Mutating a nanobody against a LOB domain-containing protein

The surface this nanobody covers consists of two helices and their connecting loop in a LOB domain-containing protein from Pentapetalae. The loop and the start of the second helix are largely hydrophobic, while charged and polar side chains lie farther along both helices.

Target sequence: MDPATAERLSQISREIQNIEAEKARGQETLAAFWEHLPPFDPAVVAAAMQQIVDRISGLENRRRALCREQEDLIIQAAAPNPPPPPPPPPQSSEK

Starting nanobody: EVQLVESGGGLVQAGGSLRLSCVASGITDDDGFMAWYRQPPGNERDWVATIGGGRTYYADSVKGRFTVSRDNAKNTLYLQMNSLEPEDTATYYCWDLYNRIWGQGTLVTVSS

The predicted pose of the binder on its target:
């Protein structure tokens, strides 16, 4: 594995860990609306909860993209030759 | 970790103005929800104003007199308080919704 690939894999791993921590914080904040809310206007609550939900969704999408890049880099680094052709997609071309 | 530090409180005569600041240290979201609360002496903490999602929100008791804003380049939340009344006397707190943290508060005293 060349040094640039090793550094990118390390960066991806750190970024995924940060994403998981931020998702957990958002989920905890949503849960806190049920237990320990300071007084809020109902319109503020609705808008704030929606923003947190959207942020979590965005973080999940970024995590999935990073996981795909990580898998590709690992596969390429582990093989001295191109990988064999991928198996047929499950269920998309079968009954 | 995000930390919030309020400043700008003090003694002011009724009818006067003050501008409070809340500086965030650490990473904050440019469009994240942040709020001002206040706690009058001997009372519970009351909501004052919120900014987030490109909008501002105000408690009825402060509408038209207070303006919440932020400067994202400075990671600073502001509360411009005009036409102050003795009933506005309180410790004012900054709140970051996403990180669920409070500042330490800054005291505002409005004398008649």
């Amino acid at each position: 594995m060349d040094p640039a690939t090793a550094e990118r894999l390390s960066q991806i791993s750190r970024e995924i860990q940060n994403i998981e921590a931020e998702k957990a914080r958002g989920q905890e904040t949503l849960a806190a609306f049920w237990e320990h809310l300071p007084p809020f206007d109902p319109a503020v609550v609705a808008a704030a909860m929606q923003q947190i939900v959207d942020r979590i969704s965005g973080l999940e999408n970024r995590r999935r993209a990073l996981c795909r890049e990580q898998e590709d880099l690992i596969i390429q680094a582990a093989a001295p030759n191109p990988p064999p052709p991928p198996p047929p997609p499950p269920q998309s071309s079968e009954k | 970790e995000v930390q919030l530090v309020e400043s700008g409180g003090g003694l002011v005569q009724a009818g006067g103005s003050l501008r409070l600041s809340c500086v965030a240290s650490g990473i904050t979201d440019d469009d994240g929800f942040m709020a001002w609360y206040r706690q009058p002496p001997g009372n519970e903490r009351d909501w004052v104003a919120t900014i987030g999602g490109g909008r501002t929100y105000y408690a009825d008791s402060v509408k038209g007199r207070f303006t919440v804003s932020r400067d994202n380049a400075k990671n600073t939340l502001y509360l411009q308080m005009n036409s102050l009344e003795p009933e506005d006397t309180a410790t004012y707190y900054c709140w970051d919704l996403y990180n669920r943290i409070w500042g330490q508060g800054t005291l505002v005293t409005v004398s008649s």

Every structure here is computed, and every binding outcome is inferred from those models, not measured. Numbering is sequential along each chain and follows no antibody scheme. Each candidate mutates the baseline, the best binder so far, which is initially the starting nanobody.

The first candidate carries T50→Q in CDR2, where threonine rests against target V44. The result is a large predicted loss. No reliable pose emerges, but glutamine may be too long and polar for this hydrophobic contact.

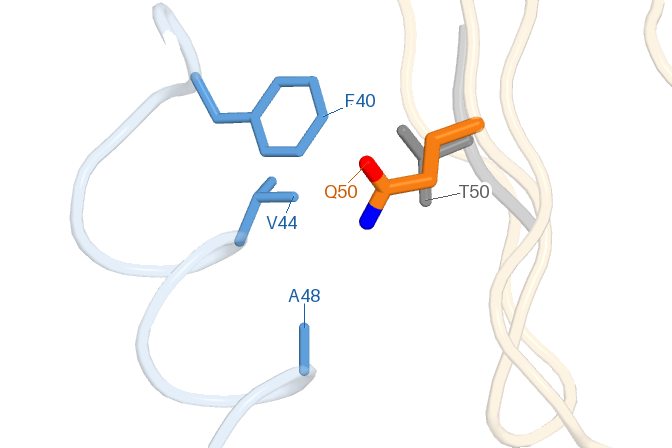
T50→Q near target F40, V44 and A48, with the old side chain gray, the new one orange and target residues blue. Only one of the repeated predictions is pictured each time, with dashes for its possible hydrogen bonds; the discussion ignores those that don't recur across predictions.

In CDR1, F33→L replaces a ring lying across target V44, A47, A48 and Q51. This is predicted to diminish binding greatly. The binder's placement becomes uncertain, perhaps because leucine cannot cover the helix face as a flat ring does.

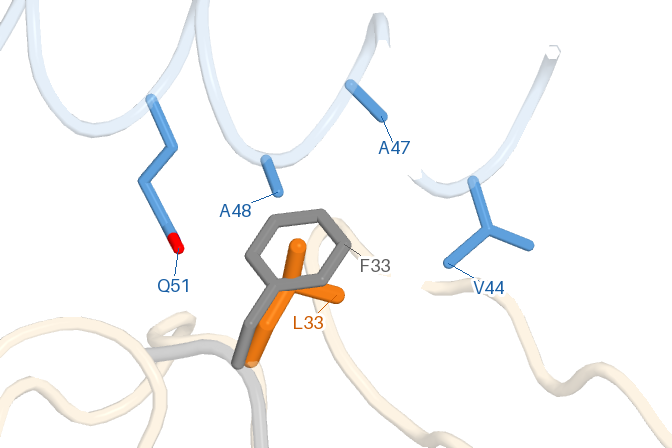
F33→L with target V44, A47, A48 and Q51.

The next candidate combines T50→S and Y57→W, at CDR2 positions touching target V44, with N99→G, at a CDR3 position grazing target R25. The set is computed to be unfavorable. It gives no dependable pose, and although disturbed packing around V44 is plausible, no single mutation can be blamed.

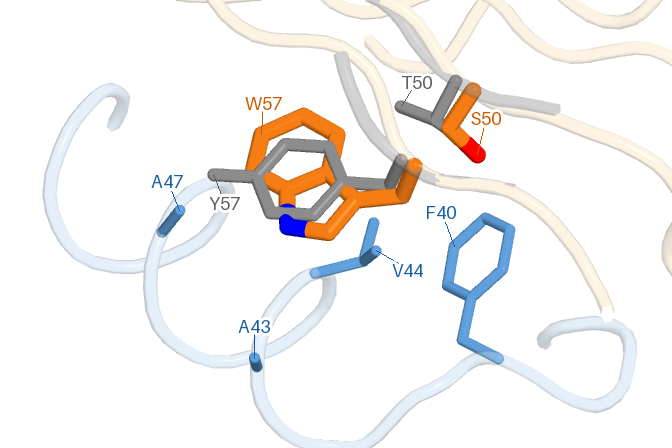
Y57→W and T50→S beside target F40, A43, V44 and A47.

G32→L adds a side chain to a CDR1 glycine that only brushes target Q51. A predicted gain follows, and this candidate becomes the baseline. Leucine lies against target R55, probably covering the hydrocarbon part of that side chain. Elsewhere, binder Y57, Y98 and R100 pick up contacts with target A43, E22 and L37, respectively.

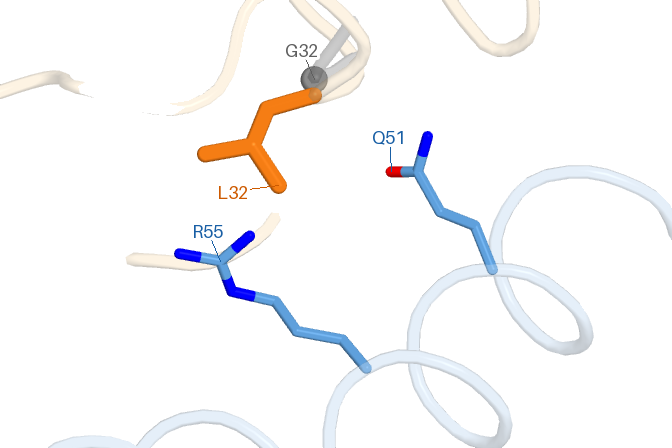
G32→L with target Q51 and R55.

G53→R changes a CDR2 glycine that also skims target Q51. It is predicted to boost binding and joins L32 in the baseline. Arginine packs against Q51 and forms a salt bridge with target D54, which apparently outweighs the loss of a backbone hydrogen bond between binder D31 and Q51.

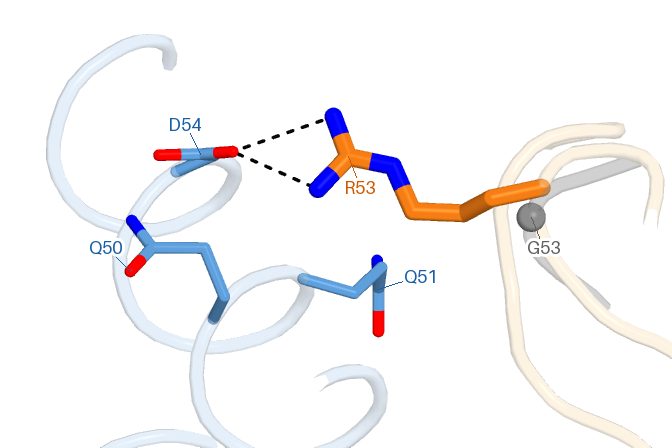
G53→R near target Q50, Q51 and D54.

F33→Y adds a hydroxyl to the binder ring covering target V44, A47, A48 and Q51. The predicted loss is large. Tyrosine keeps the same partners, and only the contact of binder Y57 with target A43 disappears, so the contacts explain little. Burying a polar hydroxyl here may be costly.

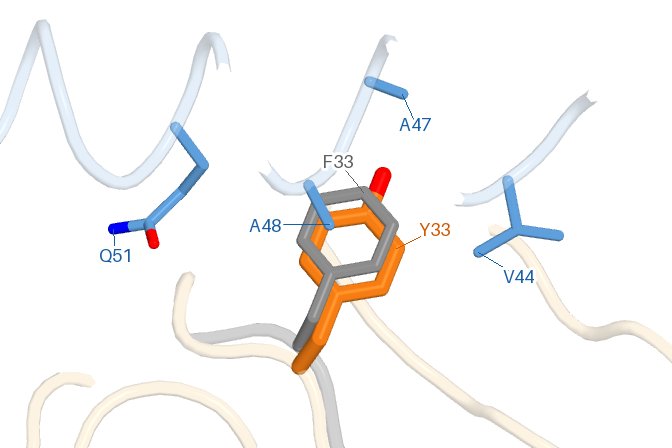
F33→Y with target V44, A47, A48 and Q51.

Three CDR1 mutations come together in I27→V, D29→G and L32→Y. In the baseline, I27 has no consistent partner, D29 forms a salt bridge with target R55, and L32 now only grazes target Q51 and R55. The combination is computed to be favorable, and all three enter the baseline. Positions 27 and 29 make no stable contact, but Y32 packs against R55 and hydrogen-bonds to both it and target E22. Tyrosine plausibly compensates for the lost salt bridge, though its contribution is not isolated.

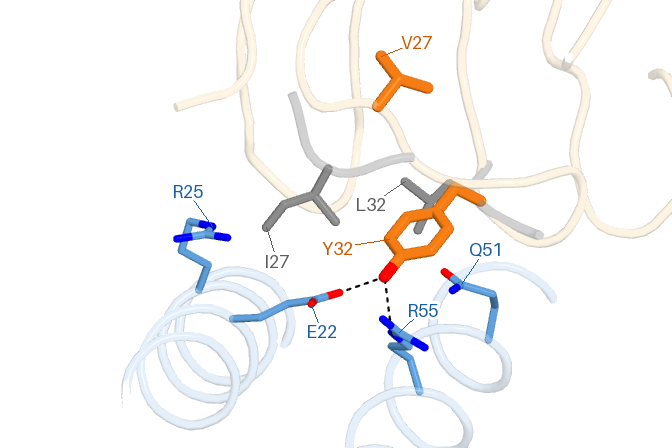
L32→Y and I27→V with target E22, R25, Q51 and R55.

Another candidate joins Y57→D with the CDR3 mutations L97→V and N99→I. Y57 touches target A43 and V44, L97 contacts target F33, L37 and A48, and N99 now hydrogen-bonds to target R25. Binding is predicted to diminish sharply. The pose is unresolved, and a charge beside hydrophobic residues, a shorter side chain or a missing hydrogen bond could each contribute.

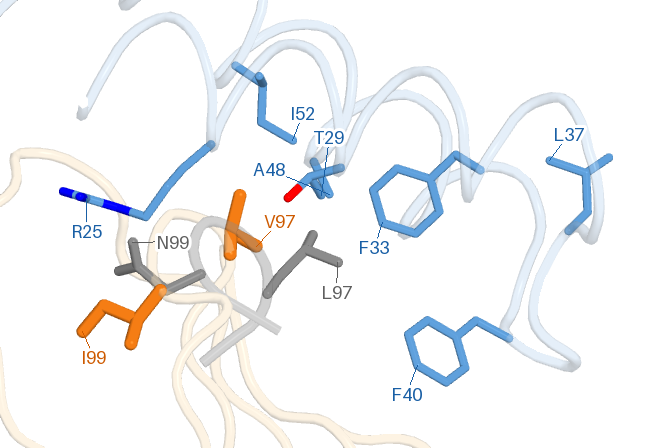
L97→V and N99→I among target R25, F33, L37 and A48.

F33→T puts a small polar residue in place of the binder ring on target V44, A47, A48 and Q51. It is computed to be strongly unfavorable. No convincing complex forms in the model, and threonine probably leaves much of this patch uncovered.

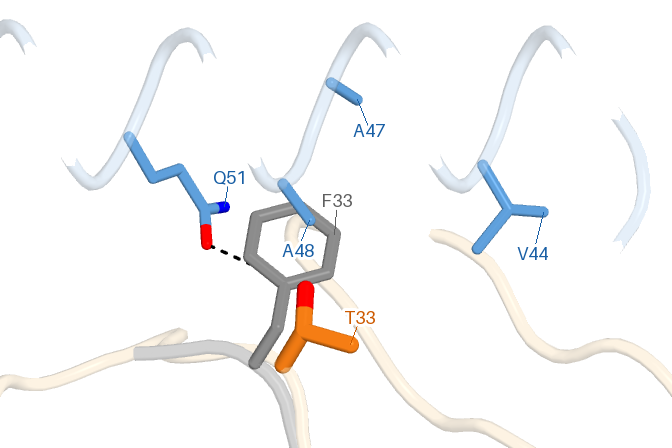
F33→T facing target V44, A47, A48 and Q51.

F33→L recurs on the current baseline, where the binder's phenylalanine still spans target V44, A47, A48 and Q51. Again there is a large predicted loss, with no settled pose. The contacts acquired at binder positions 32 and 53 seem unable to make up for the ring.

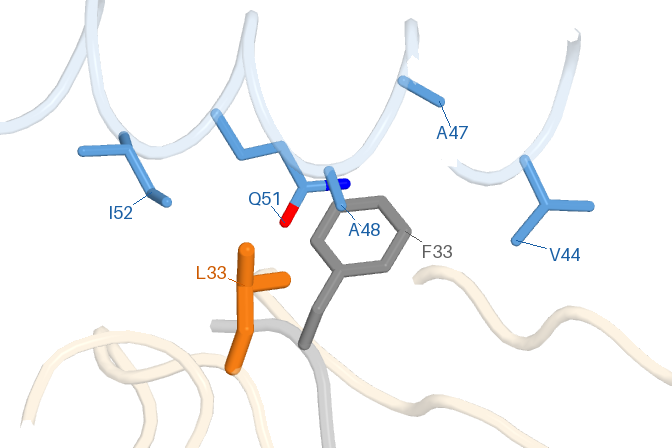
F33→L with target V44, A47, A48, Q51 and I52.

D31→W, Y32→K and Y57→R alter, respectively, a faint contact with target Q51, hydrogen bonds to target E22 and R55, and packing against target A43 and V44. Together they are predicted to diminish binding severely. The model cannot place this binder reliably. Lysine might repel R55, and arginine might suit the hydrophobic patch poorly, but the effects cannot be separated.

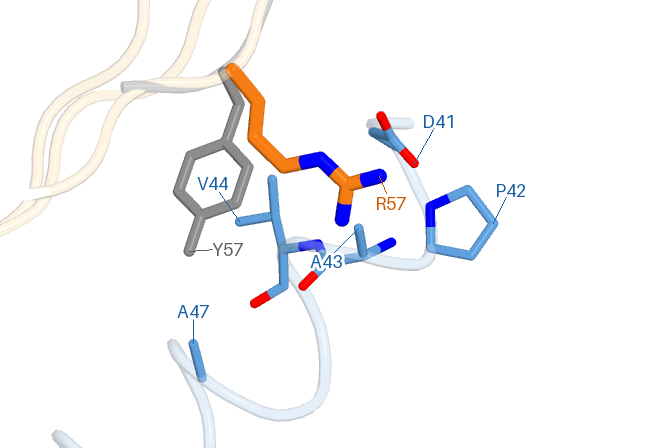
Y57→R, laid onto the baseline pose, near target D41, A43 and V44.

R53→A trims the binder arginine that lies on target Q51 and pairs with target D54. A large predicted loss results. Alanine has no lasting contact, and binder Y32 loses its hydrogen bond to target R55, although binder L97 gains contact with target F40. As with glycine, the likely shortfall is in reach and charge.

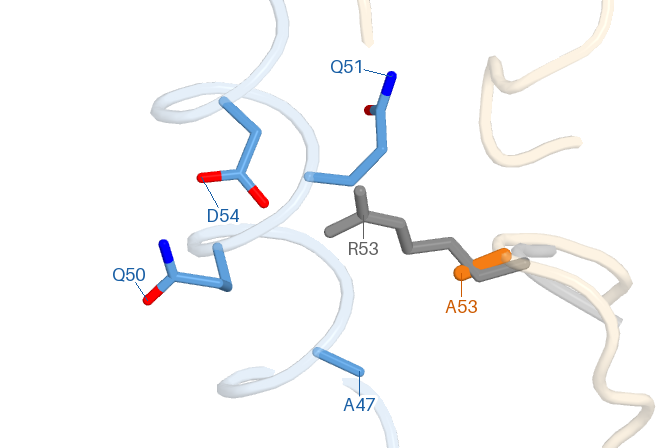
R53→A with target A47, Q50, Q51 and D54.

In CDR3, R100→Q replaces an arginine that packs against target E28, T29 and L37, forming a salt bridge to E28 and a hydrogen bond to T29. The mutation is computed to be highly unfavorable. The pose is uncertain, but neutral glutamine cannot keep the salt bridge, which may account for part of the loss.

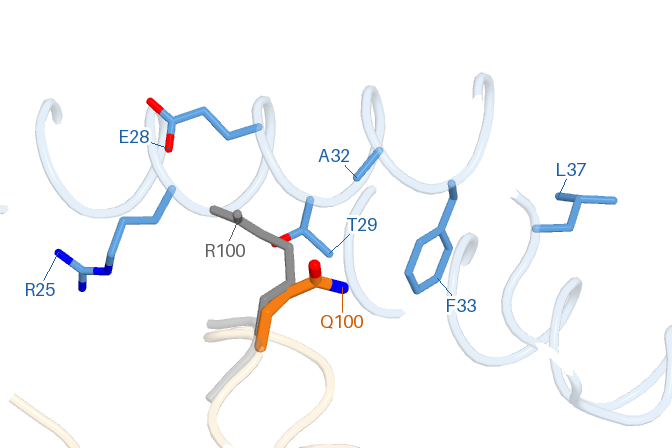
R100→Q near target E28, T29 and L37.

R100→K puts a different positive side chain at the position touching target E28, T29 and L37. This too brings a large predicted loss and no trustworthy pose. Charge alone therefore seems insufficient, and arginine's length and flat, hydrogen-bonding guanidinium group probably matter.

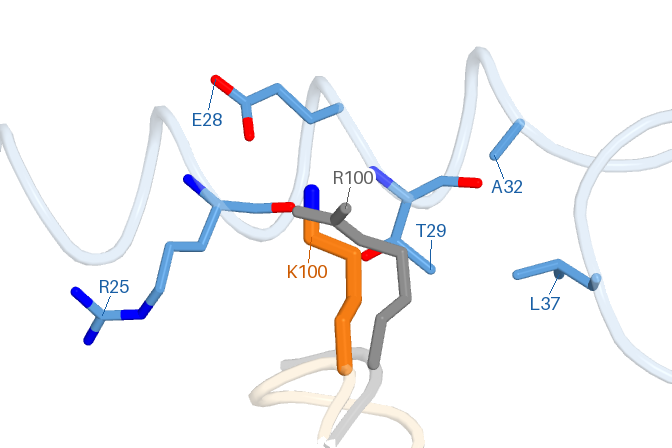
R100→K, overlaid on the baseline pose, with target E28, T29 and L37.

The next candidate carries Y32→Q, Y98→A and R100→Y. Y32 bonds to target E22 and R55, and R100 to target E28 and T29. Y98, in CDR3, contacts target E22, R25, G26, I52 and R55, with hydrogen bonds to the E22 backbone and from its own backbone to T29. Binding is predicted to diminish steeply. No clear pose remains, and removing a ring that spans both helices is one of several possible causes.

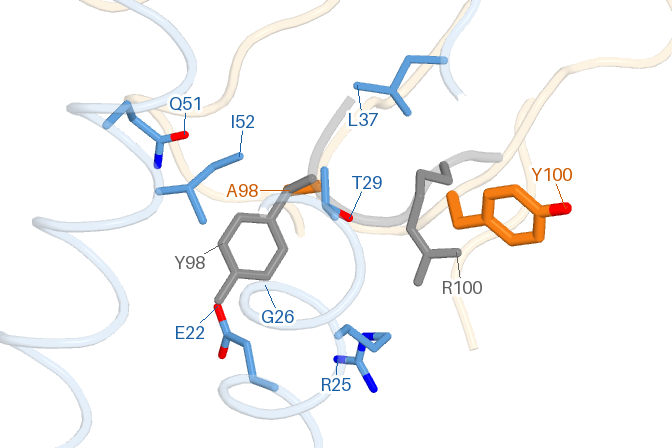
Y98→A and R100→Y, laid onto the baseline pose, near target E22, G26, T29, L37 and I52.

L97→T changes the binder leucine that sits against target F33, L37 and A48. It is computed to be very unfavorable. Although the binder's position is undetermined, threonine is probably too short and polar for these hydrophobic neighbors.

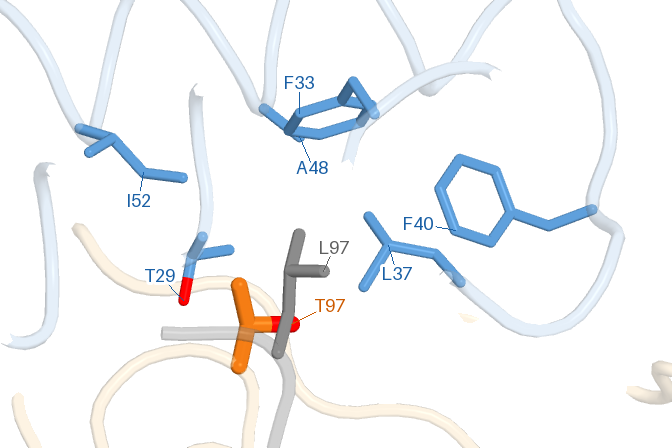
L97→T, overlaid on the baseline pose, among target F33, L37, F40 and A48.

F33→Y, T50→G and Y98→G affect all three CDRs. Binder F33 covers target V44, A47, A48 and Q51, T50 touches V44, and Y98 reaches from target E22 across to I52 and R55. The predicted loss is large, and no reliable complex emerges. The glycines presumably remove packing, but F33→Y was very unfavorable alone on an earlier baseline, so their share is unknown.

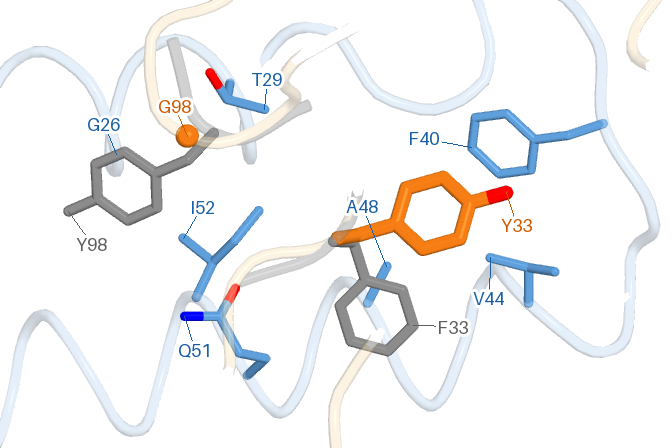
Y98→G and F33→Y, laid onto the baseline pose, with target G26, T29, V44, A48 and I52.

The best design overall carries I27→V, D29→G, G32→Y and G53→R. It shows a large predicted gain over the start, and its interface is modelled with confidence.

Final nanobody: EVQLVESGGGLVQAGGSLRLSCVASGVTGDDYFMAWYRQPPGNERDWVATIGRGRTYYADSVKGRFTVSRDNAKNTLYLQMNSLEPEDTATYYCWDLYNRIWGQGTLVTVSS

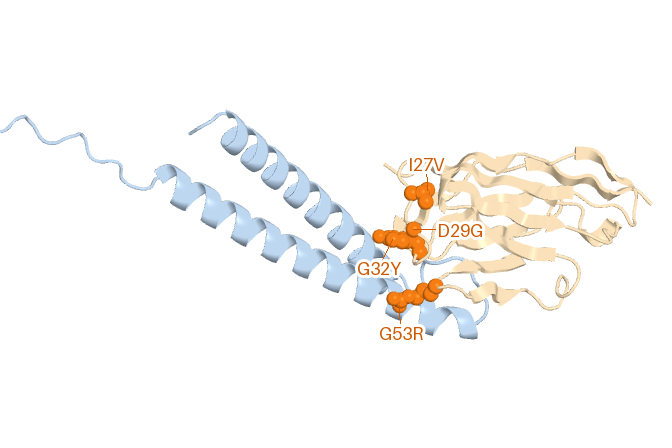
The final complex, with the target pale blue, the binder pale orange and side chains that differ from the start as orange spheres.

The predictions favor a binder that covers this target's hydrophobic patch with phenylalanine at 33, leucine at 97 and a compact threonine at 50. Tyrosines at 57 and 98 extend the packing, though neither was mutated alone, and the unvaried binder residues Y37, W47, W95 and W102 meet the target loop from P38 to D41. Along the charged stretches, the predictions favor arginine at 53 for target D54, arginine at 100 for target E28 and T29, and a bulky residue at 32 against target R55, with tyrosine also reaching target E22. They disfavor leucine, threonine or even tyrosine at binder position 33, glutamine at 50, alanine at 53, threonine at 97, and either glutamine or lysine at 100.